The binder covers a surface made mostly of loops, with a few strand residues, on the type IV secretion system putative lipoprotein VirB7 from Flavobacteriaceae. Every structure and outcome here is computed, so read each effect on binding as a prediction.

Target sequence: MKKIFLLFFSLALLTSCSSDDDGGTSGDDKILGKWFVTEINNTGAFPIEINDCNRQSFIDFKSDFTADSALYAEENGECNVDNSENDDWSSLGDSRYRFVIPFEGIGAQAGRADFNADLTEFIFYPDFLAGQNTNIVFEKR

Starting nanobody: QVQLQESGGGLVQAGGSLRLSCAASGNTDSIKFVGWYRQAPGKEREFVAAIIGTGSTMYADSVKGRFTISRDNAKNTVYLQMNSLKPEDTAVYYCASNGLEYWGQGTQVTVSS

In silico complex, binder last:
């Protein structure tokens, strides 16, 4: 009875070992996972409007500091993947990140990410639009 | 590496025009985004205009309809045509690329009333 109980307690401690496999600093970062671009606010300076097609565009942040992204665009009346890439991302601290924004021709940008409490949304404020108040809404699905 | 060089700044009367140039050299094939920024004395640097790899353009509300950004890929040069200039446009103008990683030295634009 006592020896069996100690074995179960030792097995419960094995679940804490998942915190030991952190080969970098991104193991439990709020940004990890697949996020879709659903809104762009204060778009006066931004050349891209969100539509039913390109709101399928996503970036999938991996714990190894890479990200898979796909850009969806309408061509010949059909919505298809226009481009897909694997690129680096990084945490800059203080809720700031650098990653390739999943839109054509923009490339990697740094900015602040404001996450909601349940980690289903973040709002990205890119540095390259300084003073324009533009933000990009990313949603987890 | 990429190097950026601005030119075309100067003194102009209100209502006048200037054309700025941003000439790129080095690894220019990596250049997709080019942006113009300006900084007036005692103010933060602000976005003016940009052109991206698709050829699409972006403008701050304060310059829309007056400024035009364009690119000549054969010359690796981005232009900012500034029309209907106002005293409020007085600043040092900078071009930047690659997520603001590369910056030019700046060119002074002074608009007198």
């Amino acid at each position: 009875m006592k020896k069996i109980f100690l074995l179960f307690f030792s097995l419960a401690l094995l679940t804490s070992c998942s915190s030991d496999d952190d080969g970098g600093t991104s193991g439990d970062d709020k940004i990890l996972g697949k996020w879709f671009v659903t809104e762009i606010n204060n778009t006066g300076a931004f050349p891209i409007e969100i539509n039913d097609c390109n709101r399928q565009s996503f970036i999938d942040f991996k714990s190894d500091f890479t990200a898979d992204s796909a850009l969806y665009a309408e061509e010949n009346g059909e919505c298809n993947v226009d481009n897909s890439e694997n690129d680096d991302w990084s945490s800059l601290g203080d809720s700031r990140y650098r990653f390739v924004i999943p839109f054509e021709g923009i490339g990697a940008q740094a900015g602040r990410a404001d996450f909601n409490a349940d980690l289903t949304e973040f709002i990205f404020y890119p540095d390259f639009l300084a003073g324009q108040n533009t933000n990009i809404v990313f949603e987890k699905r | 590496q990429v190097q950026l060089q601005e030119s075309g700044g100067g003194l102009v009367q209100a209502g006048g025009s200037l054309r700025l140039s941003c000439a790129a050299s080095g690894n220019t094939d990596s250049i997709k985004f080019v942006g113009w920024y300006r900084q007036a004395p005692g103010k933060e640097r602000e976005f003016v205009a940009a052109i991206i790899g698709t050829g699409s353009t972006m403008y701050a509300d304060s310059v829309k309809g007056r400024f035009t950004i364009s690119r000549d890929n054969a010359k690796n040069t981005v232009y900012l045509q500034m029309n209907s200039l106002k005293p409020e446009d007085t600043a040092v103008y900078y071009c930047a690329s690659n997520g603001l990683e590369y910056w030019g030295q700046g060119t002074q634009v002074t608009v007198s009333s």

Numbering runs sequentially along each chain, without an antibody scheme. Initially, the binder's F33, Y37, M58 and L100 surround target F128, while its CDR2 loop meets target A45–P47 and E104–I106. All mutations are in the binder. Each trial modifies the template, the best design so far, and is compared with it.

## Trial 1

Problem: What do F33Y in CDR1 and I52L in CDR2 do?

Solution: The variant ranks worse, so the template stays. Y33 adds a hydroxyl and still lies against target F128, while L52 keeps target I106 and adds G105. These contacts do not explain the decline.

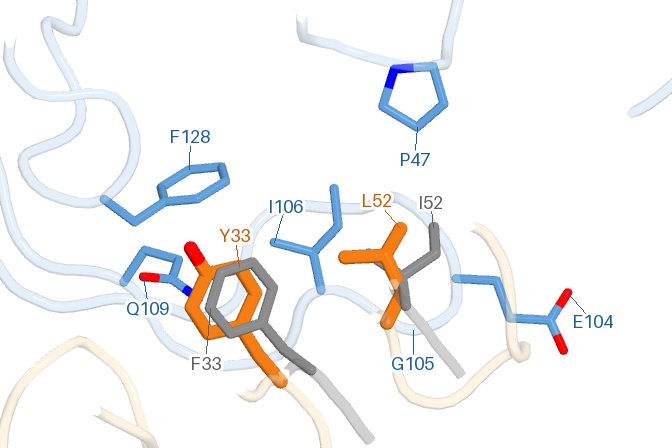
I52L and F33Y near target G105, I106 and F128, with old side chains gray, new ones orange and target residues blue. Each close-up shows one of several predicted models, with close polar atoms joined by dashes; the text goes by what most predictions agree on, which may be fewer bonds.

## Trial 2

Problem: How does T54R in CDR2 fare with G99P in CDR3?

Solution: The modelled interface deteriorates, and both are dropped. R54 turns a simple contact with target E104 into a salt bridge, and P99 rests on target Q109, which glycine only grazed. However, binder S56 loses target P47. That loss, or proline's rigid backbone, may outweigh the gains.

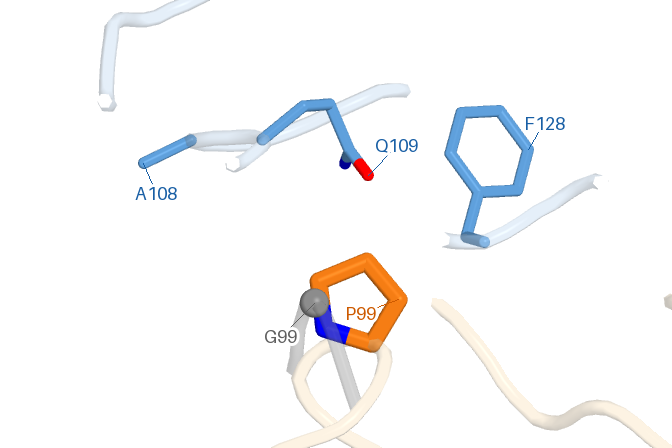
G99P beside target A108, Q109 and F128.

## Trial 3

Problem: What happens with two serines, K32S in CDR1 and I52S?

Solution: The pair is predicted to be deleterious and is discarded. Like lysine, S32 only brushes the target, and the small, polar S52 gives up isoleucine's hydrophobic contact with target I106. The binder shifts: its F33 gains target F46, and its M58 trades target F128 for Q132.

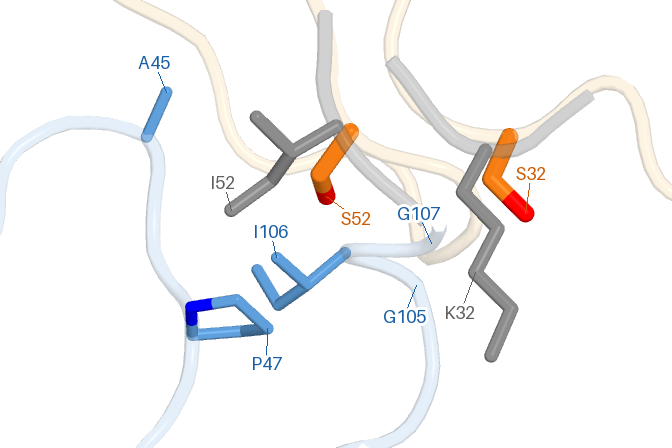
I52S and K32S near target G105, I106 and G107, with the old binder overlaid on the new pose.

## Trial 4

Problem: What is the effect of M58W in CDR2 with L100W in CDR3?

Solution: The variant is far inferior by the score and is dropped. It has no reliable modelled pose. M58 lay among target A45, F46, P47 and F128, and L100 against target D127 and F128, so bulky, rigid rings may fit poorly at either site.

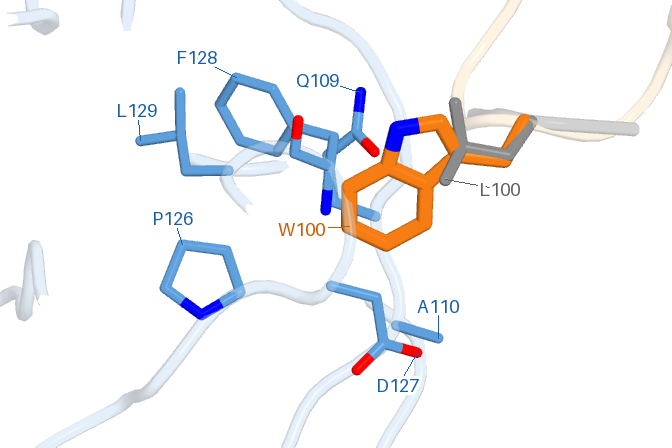
L100W near target D127, F128 and L129, overlaid on the template's pose.

## Trial 5

Problem: How do I52Y and S56T, both in CDR2, compare with the template?

Solution: They rank far worse and are not kept. The complex cannot be modelled with confidence. Threonine adds just a methyl group beside target P47, so the large tyrosine replacing isoleucine at target I106 is the likelier cause, though neither is tested alone.

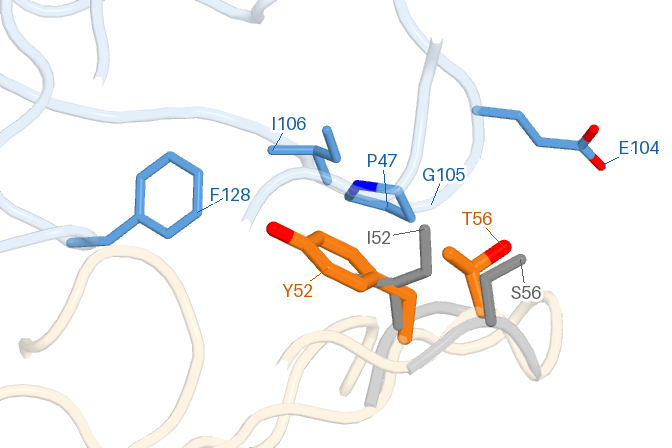
I52Y and S56T near target P47 and I106, overlaid on the template's pose.

## Trial 6

Problem: What follows from M58Y with L100N?

Solution: The modelled interface deteriorates sharply, leaving the template in place. No dependable pose emerges. Both original side chains were flexible, nonpolar neighbors of target F128, and a stiff ring and a polar amide may be poor substitutes.

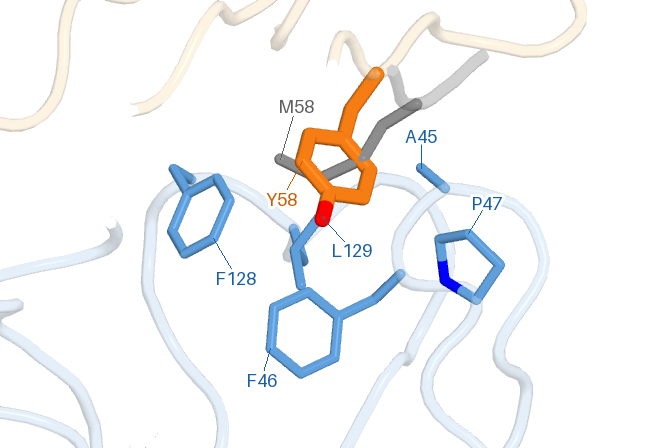
M58Y beside target A45, F46, P47 and F128.

## Trial 7

Problem: How do the long, polar side chains of S56Q and L100K fare?

Solution: The variant is inferior by the score and is set aside. Q56 keeps target P47 and adds a hydrogen bond to its backbone. K100 bonds to the backbone of target D127 but loses leucine's contact with F128. That hydrophobic contact may be worth more than the new bonds.

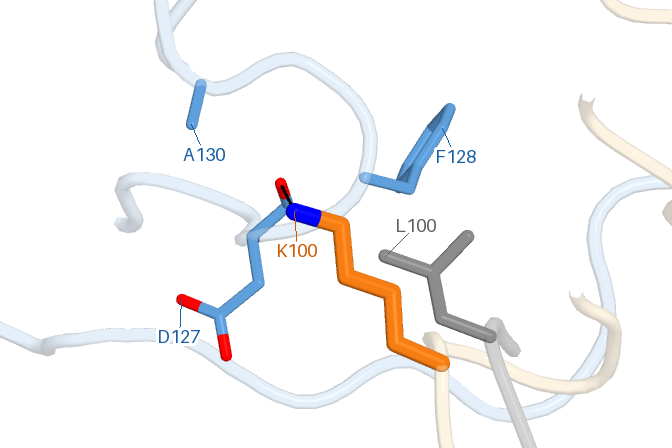
L100K beside target D127, F128 and A130.

## Trial 8

Problem: What does F33Y do alongside G53R in CDR2?

Solution: The pair is predicted to be strongly deleterious and is rejected. The binder's placement becomes uncertain. In the template, F33 meets target F128, and G53 makes a backbone hydrogen bond with target G105. Either mutation could disturb this arrangement.

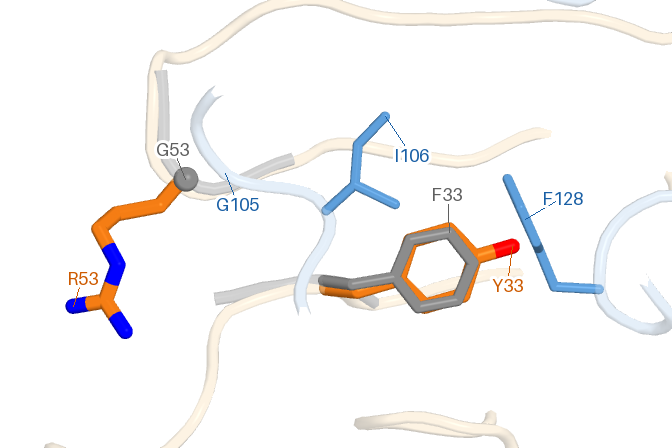
F33Y and G53R near target G105, I106 and F128, overlaid on the template's pose.

## Trial 9

Problem: What results from adjacent threonines, I52T and G53T?

Solution: The change is predicted to be roughly neutral, and the template stays. T52 meets target G105 instead of I106, T53 loses the backbone bond to G105, and binder S56 leaves target P47. These contacts appear dispensable here, although threonine's isoleucine-like branching may help preserve the fit.

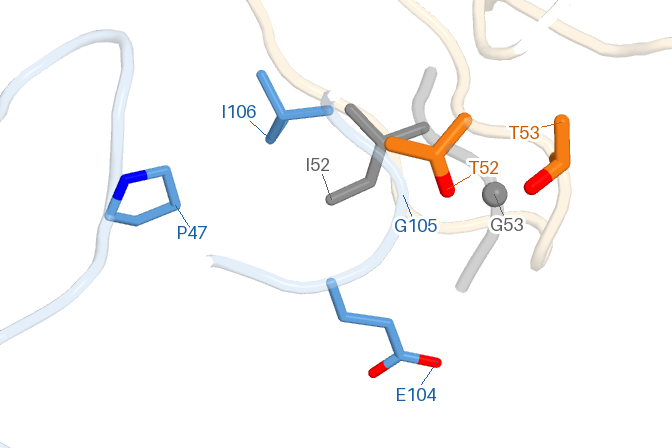
I52T and G53T near target E104, G105 and I106.

## Trial 10

Problem: How do the rings introduced by K32H and S56F fare?

Solution: The modelled interface improves, and this variant becomes the template. H32 settles against target G107, whereas lysine only skimmed G105. F56 keeps target P47, a good partner for an aromatic face, and reaches E104. Binder D61 gains target G44, while binder G53 loses its bond to G105. The broader packing probably compensates, with either ring possibly responsible.

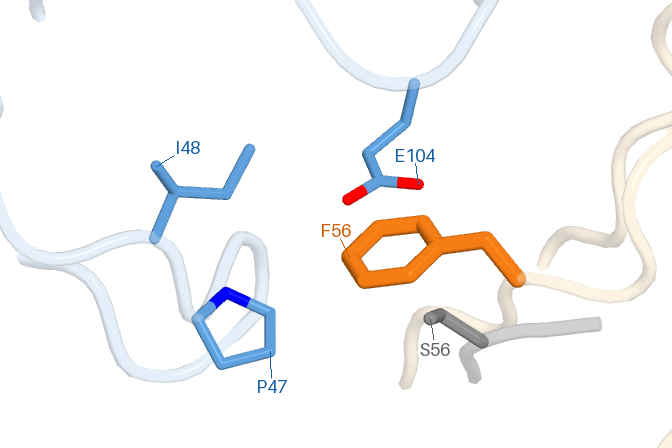
S56F beside target P47, I48 and E104.

## Trial 11

Problem: What happens with F56M and Y59R, both in CDR2?

Solution: The variant ranks worse and is dropped. M56 retains target P47 but loses E104, although binder M58 gains P47. R59, like tyrosine, only grazes target G44 and A45. Losing the flat ring at 56 is a plausible cause, but the new charge may also matter.

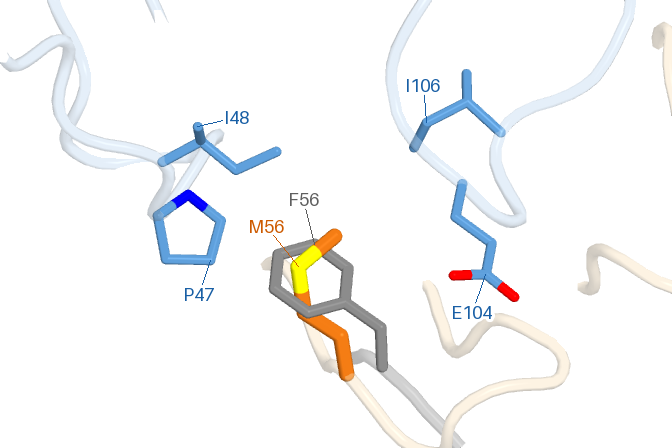
F56M near target P47, I48, E104 and I106.

## Trial 12

Problem: What is the effect of I52Y with F56R?

Solution: The variant is far inferior by the score, so the template holds. No trustworthy pose is found. Arginine might pair with target E104, but it replaces the ring lying on target P47. Tyrosine at 52, now by target E104 and G105, accompanies the same failure as in trial 5, suggesting limited room.

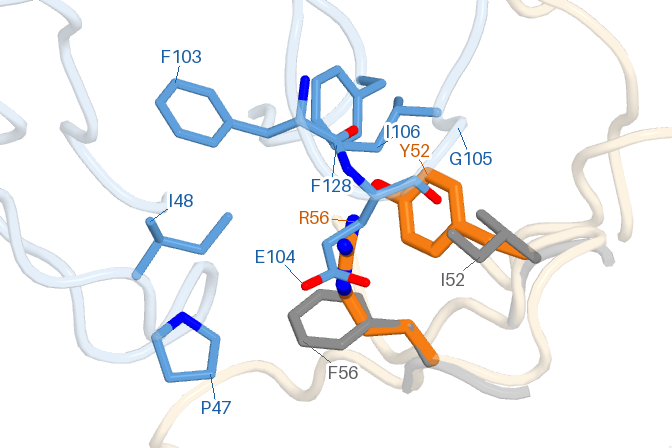
I52Y and F56R near target P47, E104 and G105, overlaid on the template's pose.

## Trial 13

Problem: What do the enlargements F56W and G99A do?

Solution: They are predicted to be beneficial, and both enter the template. W56 keeps target P47 and E104 and extends to the hydrophobic F46, I48 and I106, bridging two loops. A99 presses on target Q109, which glycine hardly reached, and binder N98 gains a backbone hydrogen bond to Q109. Either mutation, or both, could account for the gain.

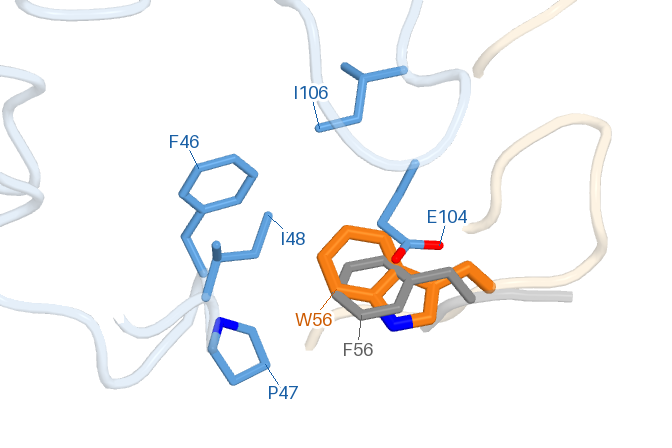
F56W among target F46, P47, I48, E104 and I106.

## Trial 14

Problem: How does F33Y fare with Y59L?

Solution: The pair ranks far worse and is discarded. Y33 still meets target F128, L59 loses only a marginal contact with target G44, and binder M58 gains target A45. Such small differences do not explain the drop. Every F33Y variant has lost ground, so its hydroxyl may be unwelcome, though it is never tested alone.

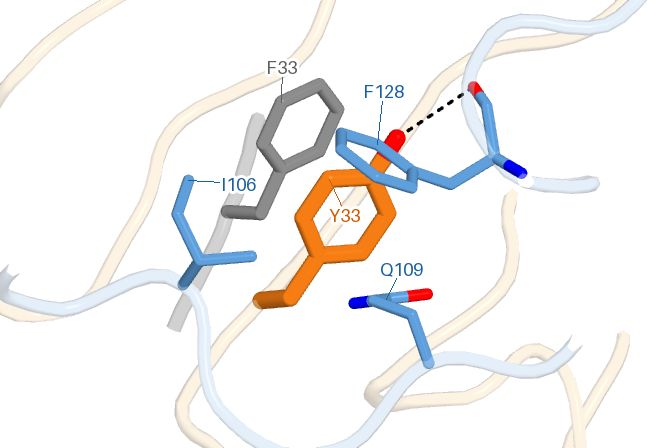
F33Y near target I106, Q109 and F128.

## Trial 15

Problem: What happens when W56I and M58W move the tryptophan along CDR2?

Solution: The modelled interface deteriorates greatly, and the template stays. I56 retains only target P47. W58 meets target A45, F46, P47 and I106 and bonds to the A45 backbone, but loses methionine's contact with F128. These gains apparently cannot replace W56's reach and M58's hold on F128.

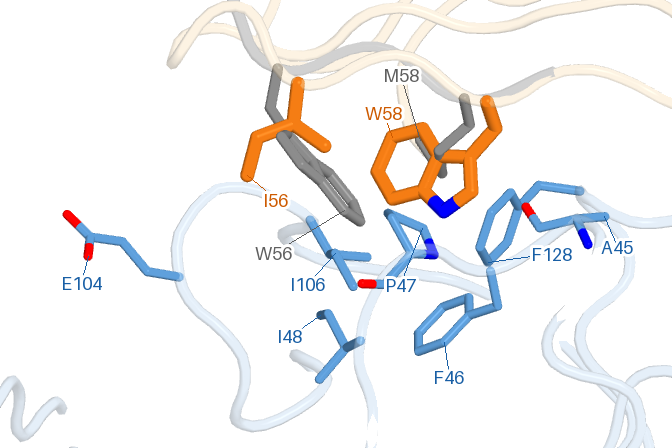
M58W and W56I near target F46, P47, I106 and F128.

## Trial 16

Problem: What follows from I52V with G53K?

Solution: The variant is superior by the score and becomes the template. V52 keeps target G105 and I106 and releases E104. Position 53 makes no stable target contact before or after. The contacts do not explain the gain, though a smaller valine might fit better beside binder W56, or lysine might favor the acidic target from a distance.

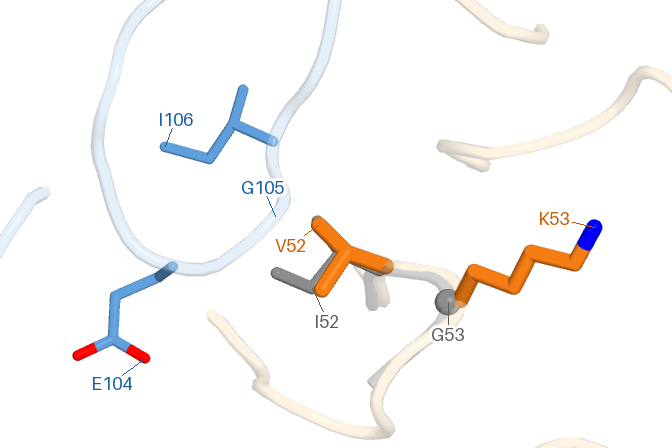
I52V and G53K near target E104, G105 and I106.

## Trial 17

Problem: How do N98G and E101T, both in CDR3, fare?

Solution: The variant ranks worse and is not kept. Binder G98 loses the backbone bond to target Q109, perhaps because glycine loosens the loop. Uncharged T101 forfeits glutamate's salt bridge with target R98. Binder H32 also loses target G107 and its bond to the I106 backbone. Any of these losses could contribute.

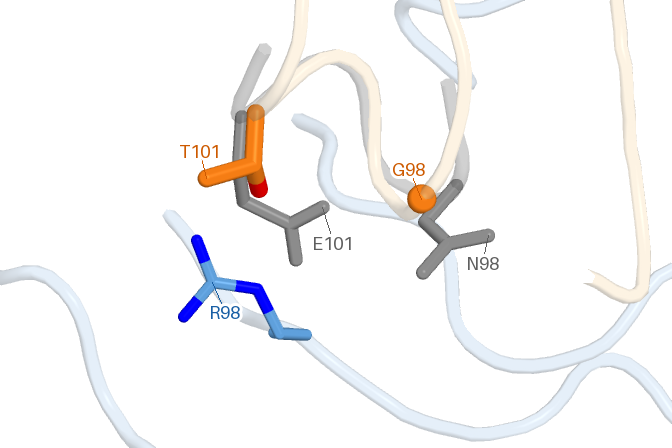
N98G and E101T with target R98.

## The resulting design

The best design comes from trial 16. It carries K32H, I52V, G53K, S56W and G99A, ranks far better than the start and has a confidently predicted interface.

Final sequence: QVQLQESGGGLVQAGGSLRLSCAASGNTDSIHFVGWYRQAPGKEREFVAAIVKTGWTMYADSVKGRFTISRDNAKNTVYLQMNSLKPEDTAVYYCASNALEYWGQGTQVTVSS

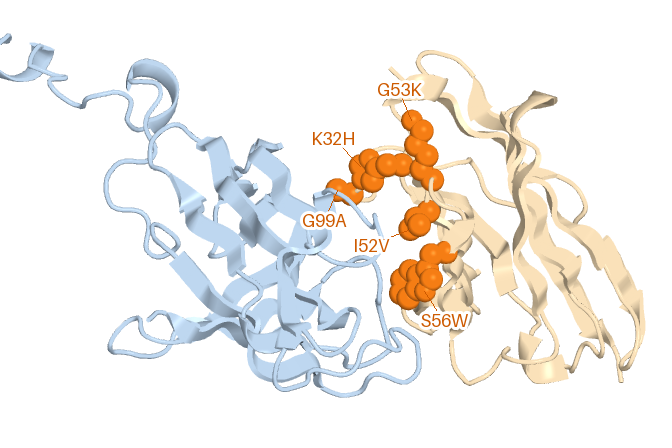
The final complex, with the target pale blue, the binder pale orange and side chains that differ from the start as orange spheres.

## What this target wants

Because the mutations come in pairs, individual preferences are inferences. The predictions favor nonpolar packing around target F128 from binder F33, M58 and L100, with binder Y37 bonding to its backbone. They also favor a large aromatic at binder position 56, best of all tryptophan, spanning target F46–I48, E104 and I106. Position 52 suits a compact, branched residue such as valine, position 32 a histidine by target I106 and G107, and position 99 an alanine against target Q109.

Around this core, the models support keeping binder N98's backbone bond to target Q109 and binder E101's salt bridge with target R98. The binder's framework also contributes, with F47 against target A45, L129 and Q132, and D61 and K64 at target G44.

The predictions disfavor tyrosine at binder positions 33 and 52, aromatics at 58, and replacing Y59 or L100 with the residues tried. Avoid trading hydrophobic packing for a new hydrogen bond or salt bridge, since variants making that exchange rank worse.